# Interface mutations in an antibody Fv directed at a DUF3617 family protein

The starting design is an antibody Fv whose heavy chain (HC) and light chain (LC) sit across the strands and an adjoining helix of a DUF3617 family protein from Erythrobacteraceae. All structures and binding effects are computed predictions, not experimental measurements.

Target sequence: MLAALLTLIAAQFDPGAPLTGQFDGTCLYPETLRERAEGDNLVTCNRVTVDDKGIVFASRSWGVRMRFSGTFEGDRMTVTSIAGRNGEQVEARGTCQIYYANEEVSTIACTAIAHGRAHLANFVVSRL

Starting design: VH: EVTLKESGPALVKPTQTLTLTCTFSGFSLSDDVVAAGWIRQPPGKALEWLANILTKRFKLYNPSLKNRLTISKDTSKNQVVLTMTNMDPVDTATYYCARIEGFELAVWGQGTMVTVSS VL: DIQMTQSPSSLSASVGDRVTITCLASEDIHNFFAWYQQKPGKAPKLLIYAADKLQSGVPSRFSGSGSGTDYTLTISSLQPEDFATYYCQQDIFFLVTFGGGTKVEIK

Structure prediction before any mutation:
Amino acid sequence: MLAALLTLIAAQFDPGAPLTGQFDGTCLYPETLRERAEGDNLVTCNRVTVDDKGIVFASRSWGVRMRFSGTFEGDRMTVTSIAGRNGEQVEARGTCQIYYANEEVSTIACTAIAHGRAHLANFVVSRL
Amino acid sequence: EVTLKESGPALVKPTQTLTLTCTFSGFSLSDDVVAAGWIRQPPGKALEWLANILTKRFKLYNPSLKNRLTISKDTSKNQVVLTMTNMDPVDTATYYCARIEGFELAVWGQGTMVTVSS
Amino acid sequence: DIQMTQSPSSLSASVGDRVTITCLASEDIHNFFAWYQQKPGKAPKLLIYAADKLQSGVPSRFSGSGSGTDYTLTISSLQPEDFATYYCQQDIFFLVTFGGGTKVEIK
Repeated sequence: MLAALLTLIAAQFDPGAPLTGQFDGTCLYPETLRERAEGDNLVTCNRVTVDDKGIVFASRSWGVRMRFSGTFEGDRMTVTSIAGRNGEQVEARGTCQIYYANEEVSTIACTAIAHGRAHLANFVVSRL
Repeated sequence: EVTLKESGPALVKPTQTLTLTCTFSGFSLSDDVVAAGWIRQPPGKALEWLANILTKRFKLYNPSLKNRLTISKDTSKNQVVLTMTNMDPVDTATYYCARIEGFELAVWGQGTMVTVSS
Repeated sequence: DIQMTQSPSSLSASVGDRVTITCLASEDIHNFFAWYQQKPGKAPKLLIYAADKLQSGVPSRFSGSGSGTDYTLTISSLQPEDFATYYCQQDIFFLVTFGGGTKVEIK
């Protein structure tokens, strides 16, 4: 009874608490964006992992593609660094947002700018 | 507090090129990390998005107007600039700039009215 | 290009009324969706982002809901300062489309 109440209170009043989990799906972009995005900073992915340190976009075939790291406030993360496949962290500024449909995660999207380049990731969860 | 101010001509003749400048105050564009957009509103009509800029090289345009629009950043002047070619009386509108926070047009300028007539 | 169909185009209501405004997207926009308020002669103001998140400083009587193609703005108890025009907007991948607007007037 008391533990359940404390859990509800913590969830309601902890805007920095991240959603955690692993999701399968696909990184999707409209055709217009792919045709017009010079430098091709659109992250390819089919798996996303969310933890208290950030959001990792990965391919099951090719491994980690991009990690966005920062500080959560609810389901929005302010991005302070990114890391590509080699794991080297680079200072960045941006935002990640977790989107819900029917109280389930439906989309996880990130943008970040590092060294004058934009990095976009848009992950749509598969429901099977 | 971040504020934005649009500037440019109040009157433009048909076929001329419009250049609008958005100046940021309370925030610096020197980091090239601030995303911004331009939106217009003809009198009594709905809002119409024109262009967004994320970095100096990453830009998006309204597909119906893409051949007429150019957006750029001038970080040394703390400005975002919109150029629109071949102006026509139907382009008469209030033009707004806005700062993008996350994915949203979160902070708007007051707007500047541009009239296109002979 | 994504079309946003907003309804109604106008409505009349009294202070204290519950007001509901609907926006339909021509395809799934995955909650890349926002609501704006605009008073005459003023710039638009962001109310709701990510379909259901209140922008800082926005009163709790405003709420957003929906997913996929169907999105709704609700004002639970209309106040005198809420008489304005409301716009929906999709911003998936920074490609922006606005709805046609809903003018909320005093009855």

Numbering is sequential along each chain rather than by an antibody scheme. Binder residues are labelled HC or LC, and unlabelled residues belong to the target.

HC Phe103 lies on the strand residues Gln97, Ala109, Cys110 and Thr111, while CDR-H2 covers Ala118 and Leu120 and reaches Leu33 in the helix. The LC rests against Tyr99, Thr107 and Asn122. Salt bridges join HC Asp31 to Arg93, HC Glu104 to Arg76, and LC Lys53 to Asp75. Each round mutates the template, meaning the best design up to that point.

## 1. HC Phe103Pro

The HC Phe103Pro variant is predicted to bind the target far less avidly than the template. The phenylalanine in CDR-H3 spans Gln97, Ala109, Cys110 and Thr111, whereas the proline variant cannot be placed reliably. Proline probably leaves this surface uncovered and may also distort the loop. The template is unchanged.

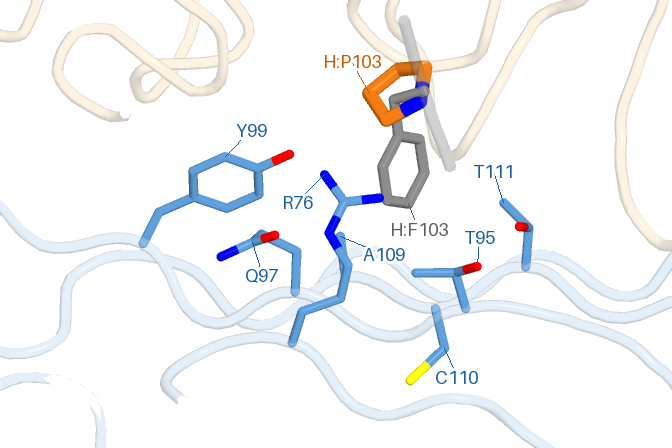
HC Phe103Pro, with the old side chain in gray, the new one in orange, and target residues including Gln97, Ala109, Cys110 and Thr111 in blue. In every panel, a dashed line is a polar contact in that particular model; the text follows the consensus of the predictions, so the two can differ.

## 2. LC Tyr49Phe

Against the target, the LC Tyr49Phe variant is expected to perform on par with the template. Either ring at this framework position leans against Arg76, suggesting that the hydroxyl contributes little. LC Phe93 gains a contact with Ala109, without evident benefit, and the tyrosine stays.

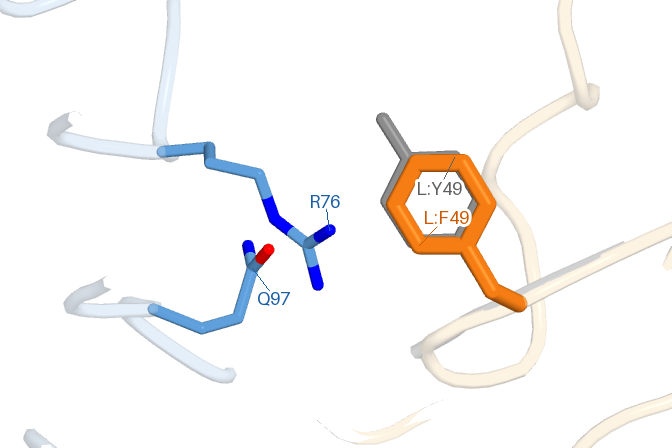
LC Tyr49Phe beside target Arg76 and Gln97.

## 3. HC Leu54Asn

Engineered into the template, the HC Leu54Asn mutation greatly loosens predicted binding. The leucine meets Ala118, but no dependable binding mode emerges with asparagine. A polar amide is probably a poor partner for this small nonpolar patch, because it sheds water without compensation. Leucine is retained.

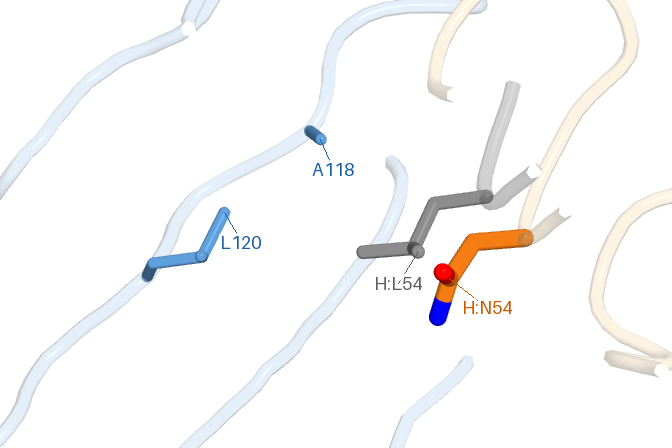
HC Leu54Asn near target Ala118 and Leu120.

## 4. HC Asp32Phe and HC Leu54His

The variant combining HC Asp32Phe and HC Leu54His is predicted to bind far less avidly than the template. The aspartate only grazes Ile113 and Gly116, and the leucine rests on Ala118; the placement of the double mutant is uncertain. A polar replacement for HC Leu54 may again be costly, although the added phenyl ring could also be responsible. Neither mutation is kept.

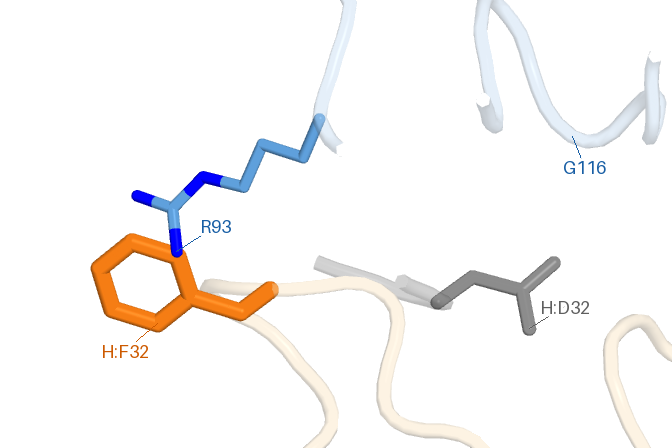
HC Asp32Phe near target Arg93 and Gly116, with the variant laid onto the template's pose.

## 5. HC Asp32Leu and LC Ala50Met

The variant carrying HC Asp32Leu and LC Ala50Met is computed to perform far worse than the template. HC Asp32 lies at the margin of the contact surface and LC Ala50 sits against Tyr99, but the variant finds no convincing orientation. Methionine may crowd Tyr99, or the aspartate may support the shape of CDR-H1, which would also fit round 4. The effects cannot be separated, and both mutations are dropped.

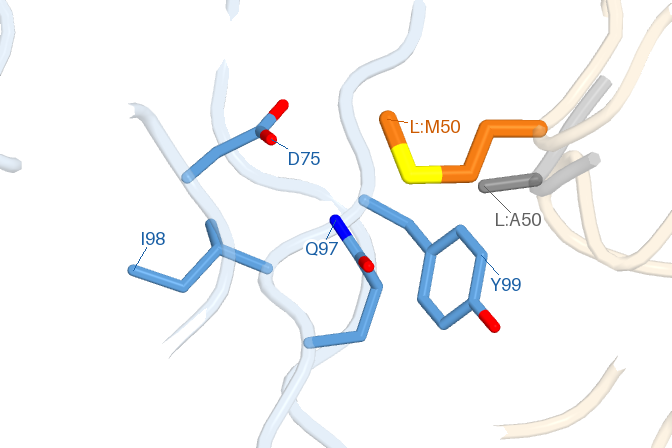
LC Ala50Met among target Asp75, Gln97, Ile98 and Tyr99.

## 6. HC Leu60Arg

Introduced into the template, HC Leu60Arg sharply weakens modelled binding. The original leucine makes a hydrophobic contact with Leu33 in the helix, while the arginine variant has no well-defined position on the target. A long, charged side chain plausibly suits this nonpolar neighbour poorly. The template stands.

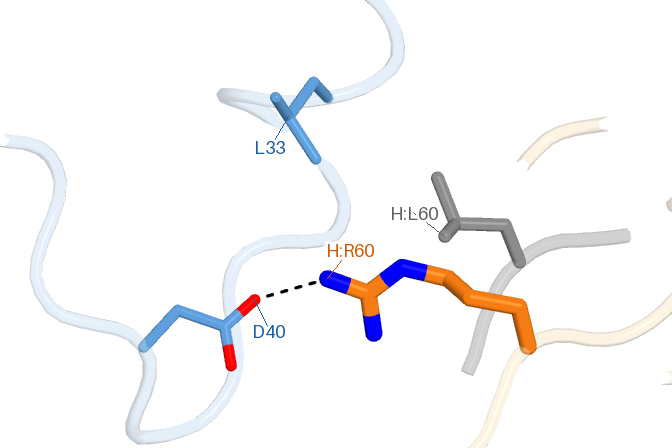
HC Leu60Arg near target Leu33 and Asp40.

## 7. HC Asp31Gln and HC Phe103Leu

The HC Asp31Gln and HC Phe103Leu double variant is expected to bind much less avidly than the template. It gives up both the charge paired with Arg93 and the ring lying across the strands, and its own contacts cannot be assigned with confidence. A need for the ring would agree with round 1, but neither mutation is tested alone. Both are discarded.

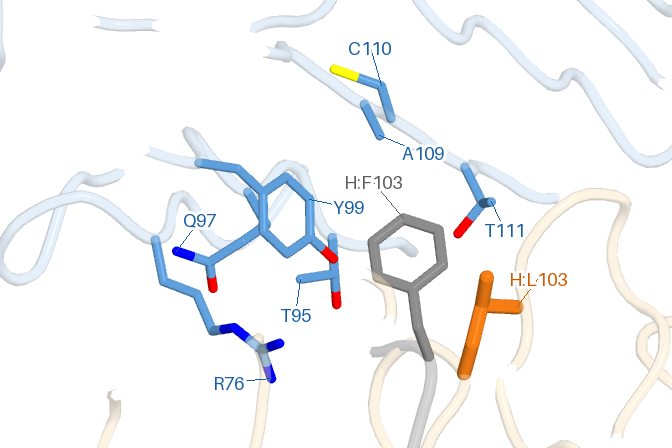
HC Phe103Leu, laid onto the template's pose, with target residues including Gln97, Ala109, Cys110 and Thr111.

## 8. HC Phe58His

Against the target, the HC Phe58His variant is predicted to perform far worse than the template. Phenylalanine bridges Leu33, Ala37, Ala118 and Leu120, whereas histidine yields no trustworthy complex. These partners are all nonpolar, so the smaller, more polar ring is probably an inadequate substitute. Phenylalanine remains.

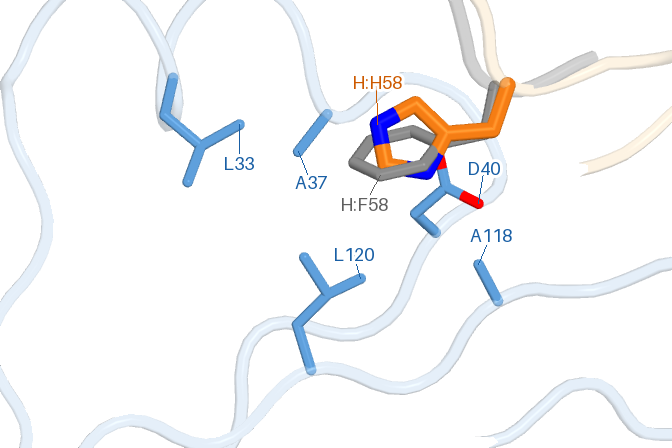
HC Phe58His with target Leu33, Ala37, Asp40, Ala118 and Leu120.

## 9. LC Phe93Met

Engineered into the template, the LC Phe93Met mutation greatly tightens predicted binding. The phenylalanine in CDR-L3 touches Leu28, Tyr29, Pro30, Leu33 and Asn122. Methionine keeps Leu33 and Asn122 and reaches Leu120, suggesting that a flexible hydrophobic chain fits between helix and strand better than a rigid ring. The gain comes despite loss of the salt bridge from HC Asp31 to Arg93. This variant becomes the template.

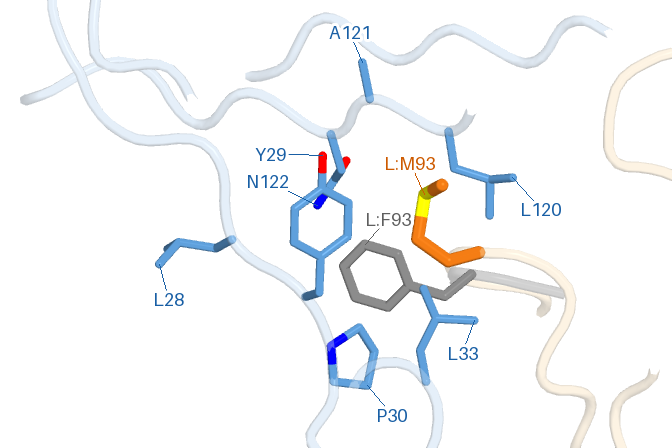
LC Phe93Met with target residues including Tyr29, Pro30, Leu33, Leu120 and Asn122.

## 10. HC Ala35Ile

The HC Ala35Ile variant is predicted to bind more avidly than the template. Alanine makes no persistent target contact, whereas isoleucine reaches Ile113 and probably fills a hydrophobic gap. Elsewhere, HC Arg57 gains a backbone hydrogen bond to Arg36, HC Phe58 exchanges Leu33 for Arg36, and LC Leu95 meets Leu33. The mutation is carried forward.

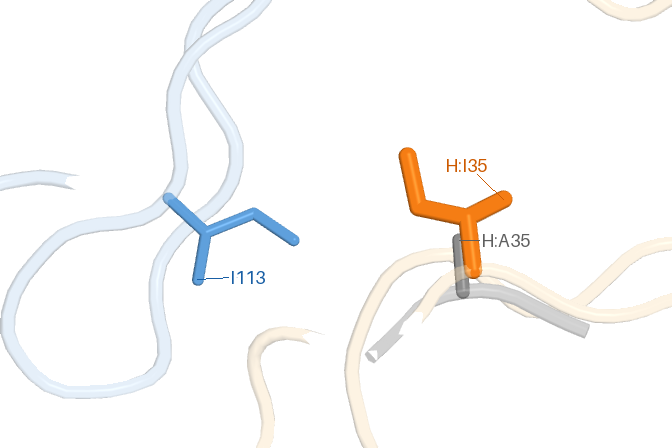
HC Ala35Ile beside target Ile113.

## 11. HC Phe58Ile

Against the target, the HC Phe58Ile variant is expected to perform worse than the template. The ring now contacts Arg36, Asn41, Ala118 and Leu120, of which isoleucine retains only Asn41. HC Leu54 also parts from Ala118, HC Arg57 loses its hydrogen bond to Arg36, and LC Met93 loses a contact with Tyr29. Together with round 8, this suggests that the site needs the reach of a phenyl ring as well as its hydrophobicity. The template is kept.

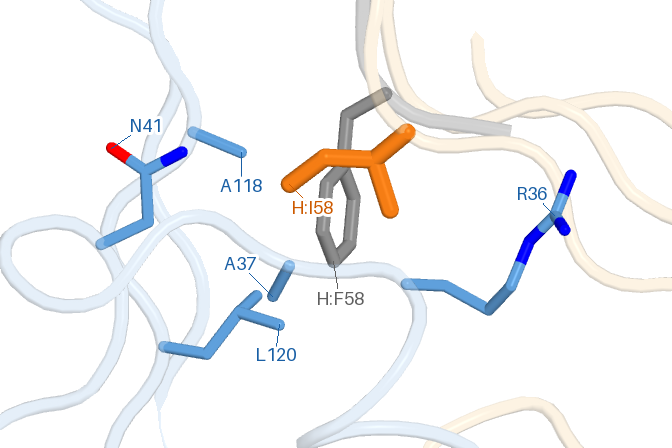
HC Phe58Ile with target Arg36, Ala37, Asn41, Ala118 and Leu120.

## 12. LC Leu95Phe

Placed in the template, LC Leu95Phe loosens computed binding. Leucine lies against Pro30, Thr32 and Leu33, while phenylalanine keeps only Thr32 and Leu33. HC Phe58 regains Leu33, but the bond from HC Arg57 to Arg36 and the contact of LC Met93 with Tyr29 disappear. The bulkier ring may shift how the Fv sits on the helix, and it is not adopted.

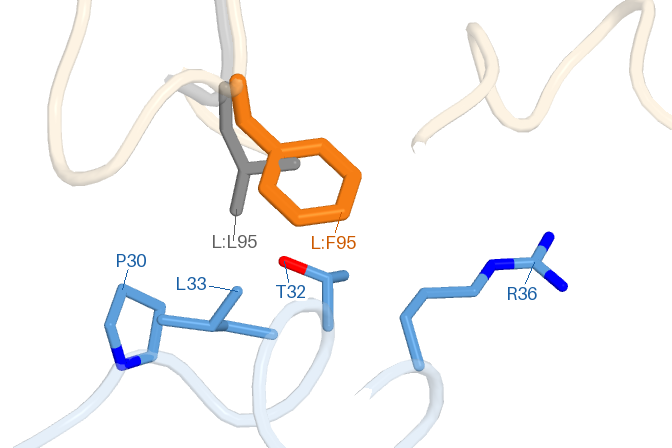
LC Leu95Phe with target Pro30, Thr32, Leu33 and Arg36.

## 13. LC Phe32His and LC Asp91Asn

The variant combining LC Phe32His and LC Asp91Asn is predicted to bind more avidly than the template. Phenylalanine contacts Tyr99, Thr107, Ala109 and Asn122; histidine stays against Tyr99 and hydrogen-bonds to Thr107. Neither residue at LC position 91 engages the target steadily, although removing a charge could act indirectly.

LC His30 gains a hydrogen bond to Ser106 and a contact with Thr107, HC Phe103 adds Thr95, and LC Met93 loses Pro30. Better pairing with the target's hydroxyl groups is a plausible explanation, but neither mutation can be credited alone. Both enter the template.

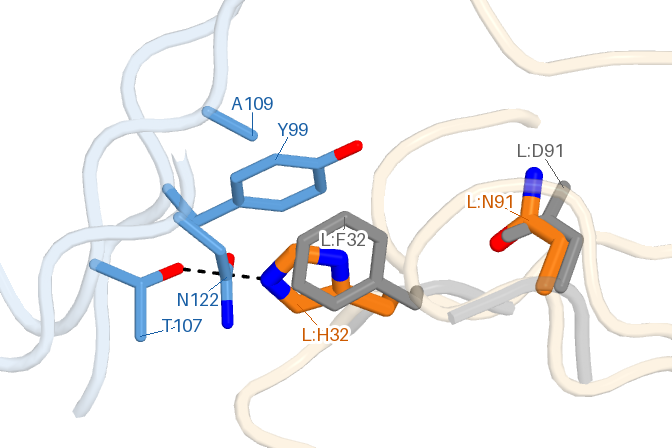
LC Phe32His and LC Asp91Asn with target Tyr99, Thr107, Ala109 and Asn122.

## 14. HC Gly102Asp

The HC Gly102Asp variant is modelled to perform on par with the template. Glycine only brushes Arg76 and Thr95. Aspartate lies against both, forming a salt bridge with Arg76 and a hydrogen bond with Thr95, while LC Lys53 loses its packing against Asp75. The cost of desolvating the carboxylate may cancel the new bonds. Glycine is retained.

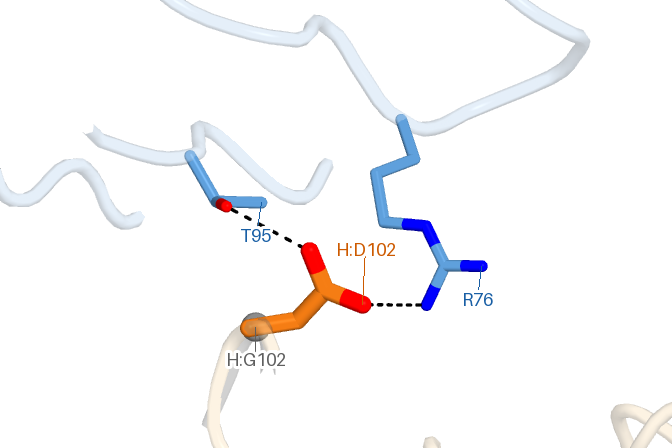
HC Gly102Asp beside target Arg76 and Thr95.

## The final design and the target's preferences

The best design is the round 13 variant, which carries HC Ala35Ile, LC Phe32His, LC Asp91Asn and LC Phe93Met. It is predicted to bind far better than the starting design, and its interface is modelled with confidence.

Final design: VH: EVTLKESGPALVKPTQTLTLTCTFSGFSLSDDVVIAGWIRQPPGKALEWLANILTKRFKLYNPSLKNRLTISKDTSKNQVVLTMTNMDPVDTATYYCARIEGFELAVWGQGTMVTVSS VL: DIQMTQSPSSLSASVGDRVTITCLASEDIHNHFAWYQQKPGKAPKLLIYAADKLQSGVPSRFSGSGSGTDYTLTISSLQPEDFATYYCQQNIMFLVTFGGGTKVEIK

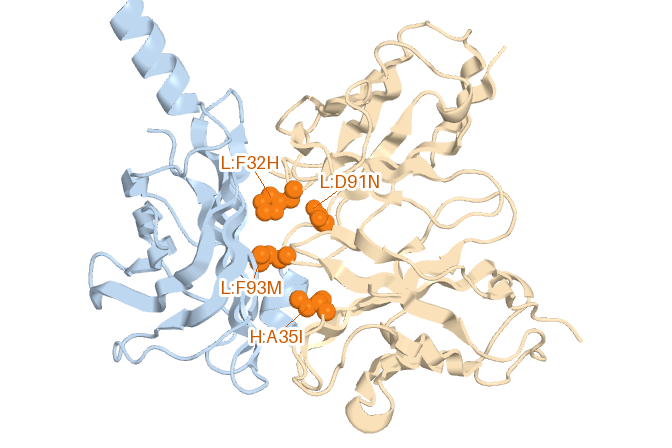
The final complex, with the target in pale blue, the binder in pale orange, and side chains that differ from the start as orange spheres.

The predictions favor closely fitted hydrophobic side chains across the strands and helix. These are phenylalanine at HC 103 over Ala109 to Thr111, phenylalanine at HC 58 and leucine at HC 54 over Ala118 and Leu120, and leucines at HC 60 and LC 95 against Leu33. Flexible methionine at LC 93 gives the largest predicted gain, and isoleucine at HC 35 adds coverage of Ile113. Near Thr107, the predictions favor a hydrogen-bonding histidine at LC 32, tested only alongside neutral asparagine at LC 91.

They disfavor polar or charged replacements at HC 54, 58 and 60, a shorter branched side chain at HC 58, proline at HC 103, and a phenyl ring at LC 95. Hydrophobic residues at HC 32 and extra bulk at LC 50 are suspect, though only from paired mutations. The salt bridges from HC Glu104 to Arg76 and from LC Lys53 to Asp75 persist untested, while the one to Arg93 appears dispensable and another to Arg76 brings no predicted gain. On this surface, the predictions favor side-chain fit over additional charge pairing.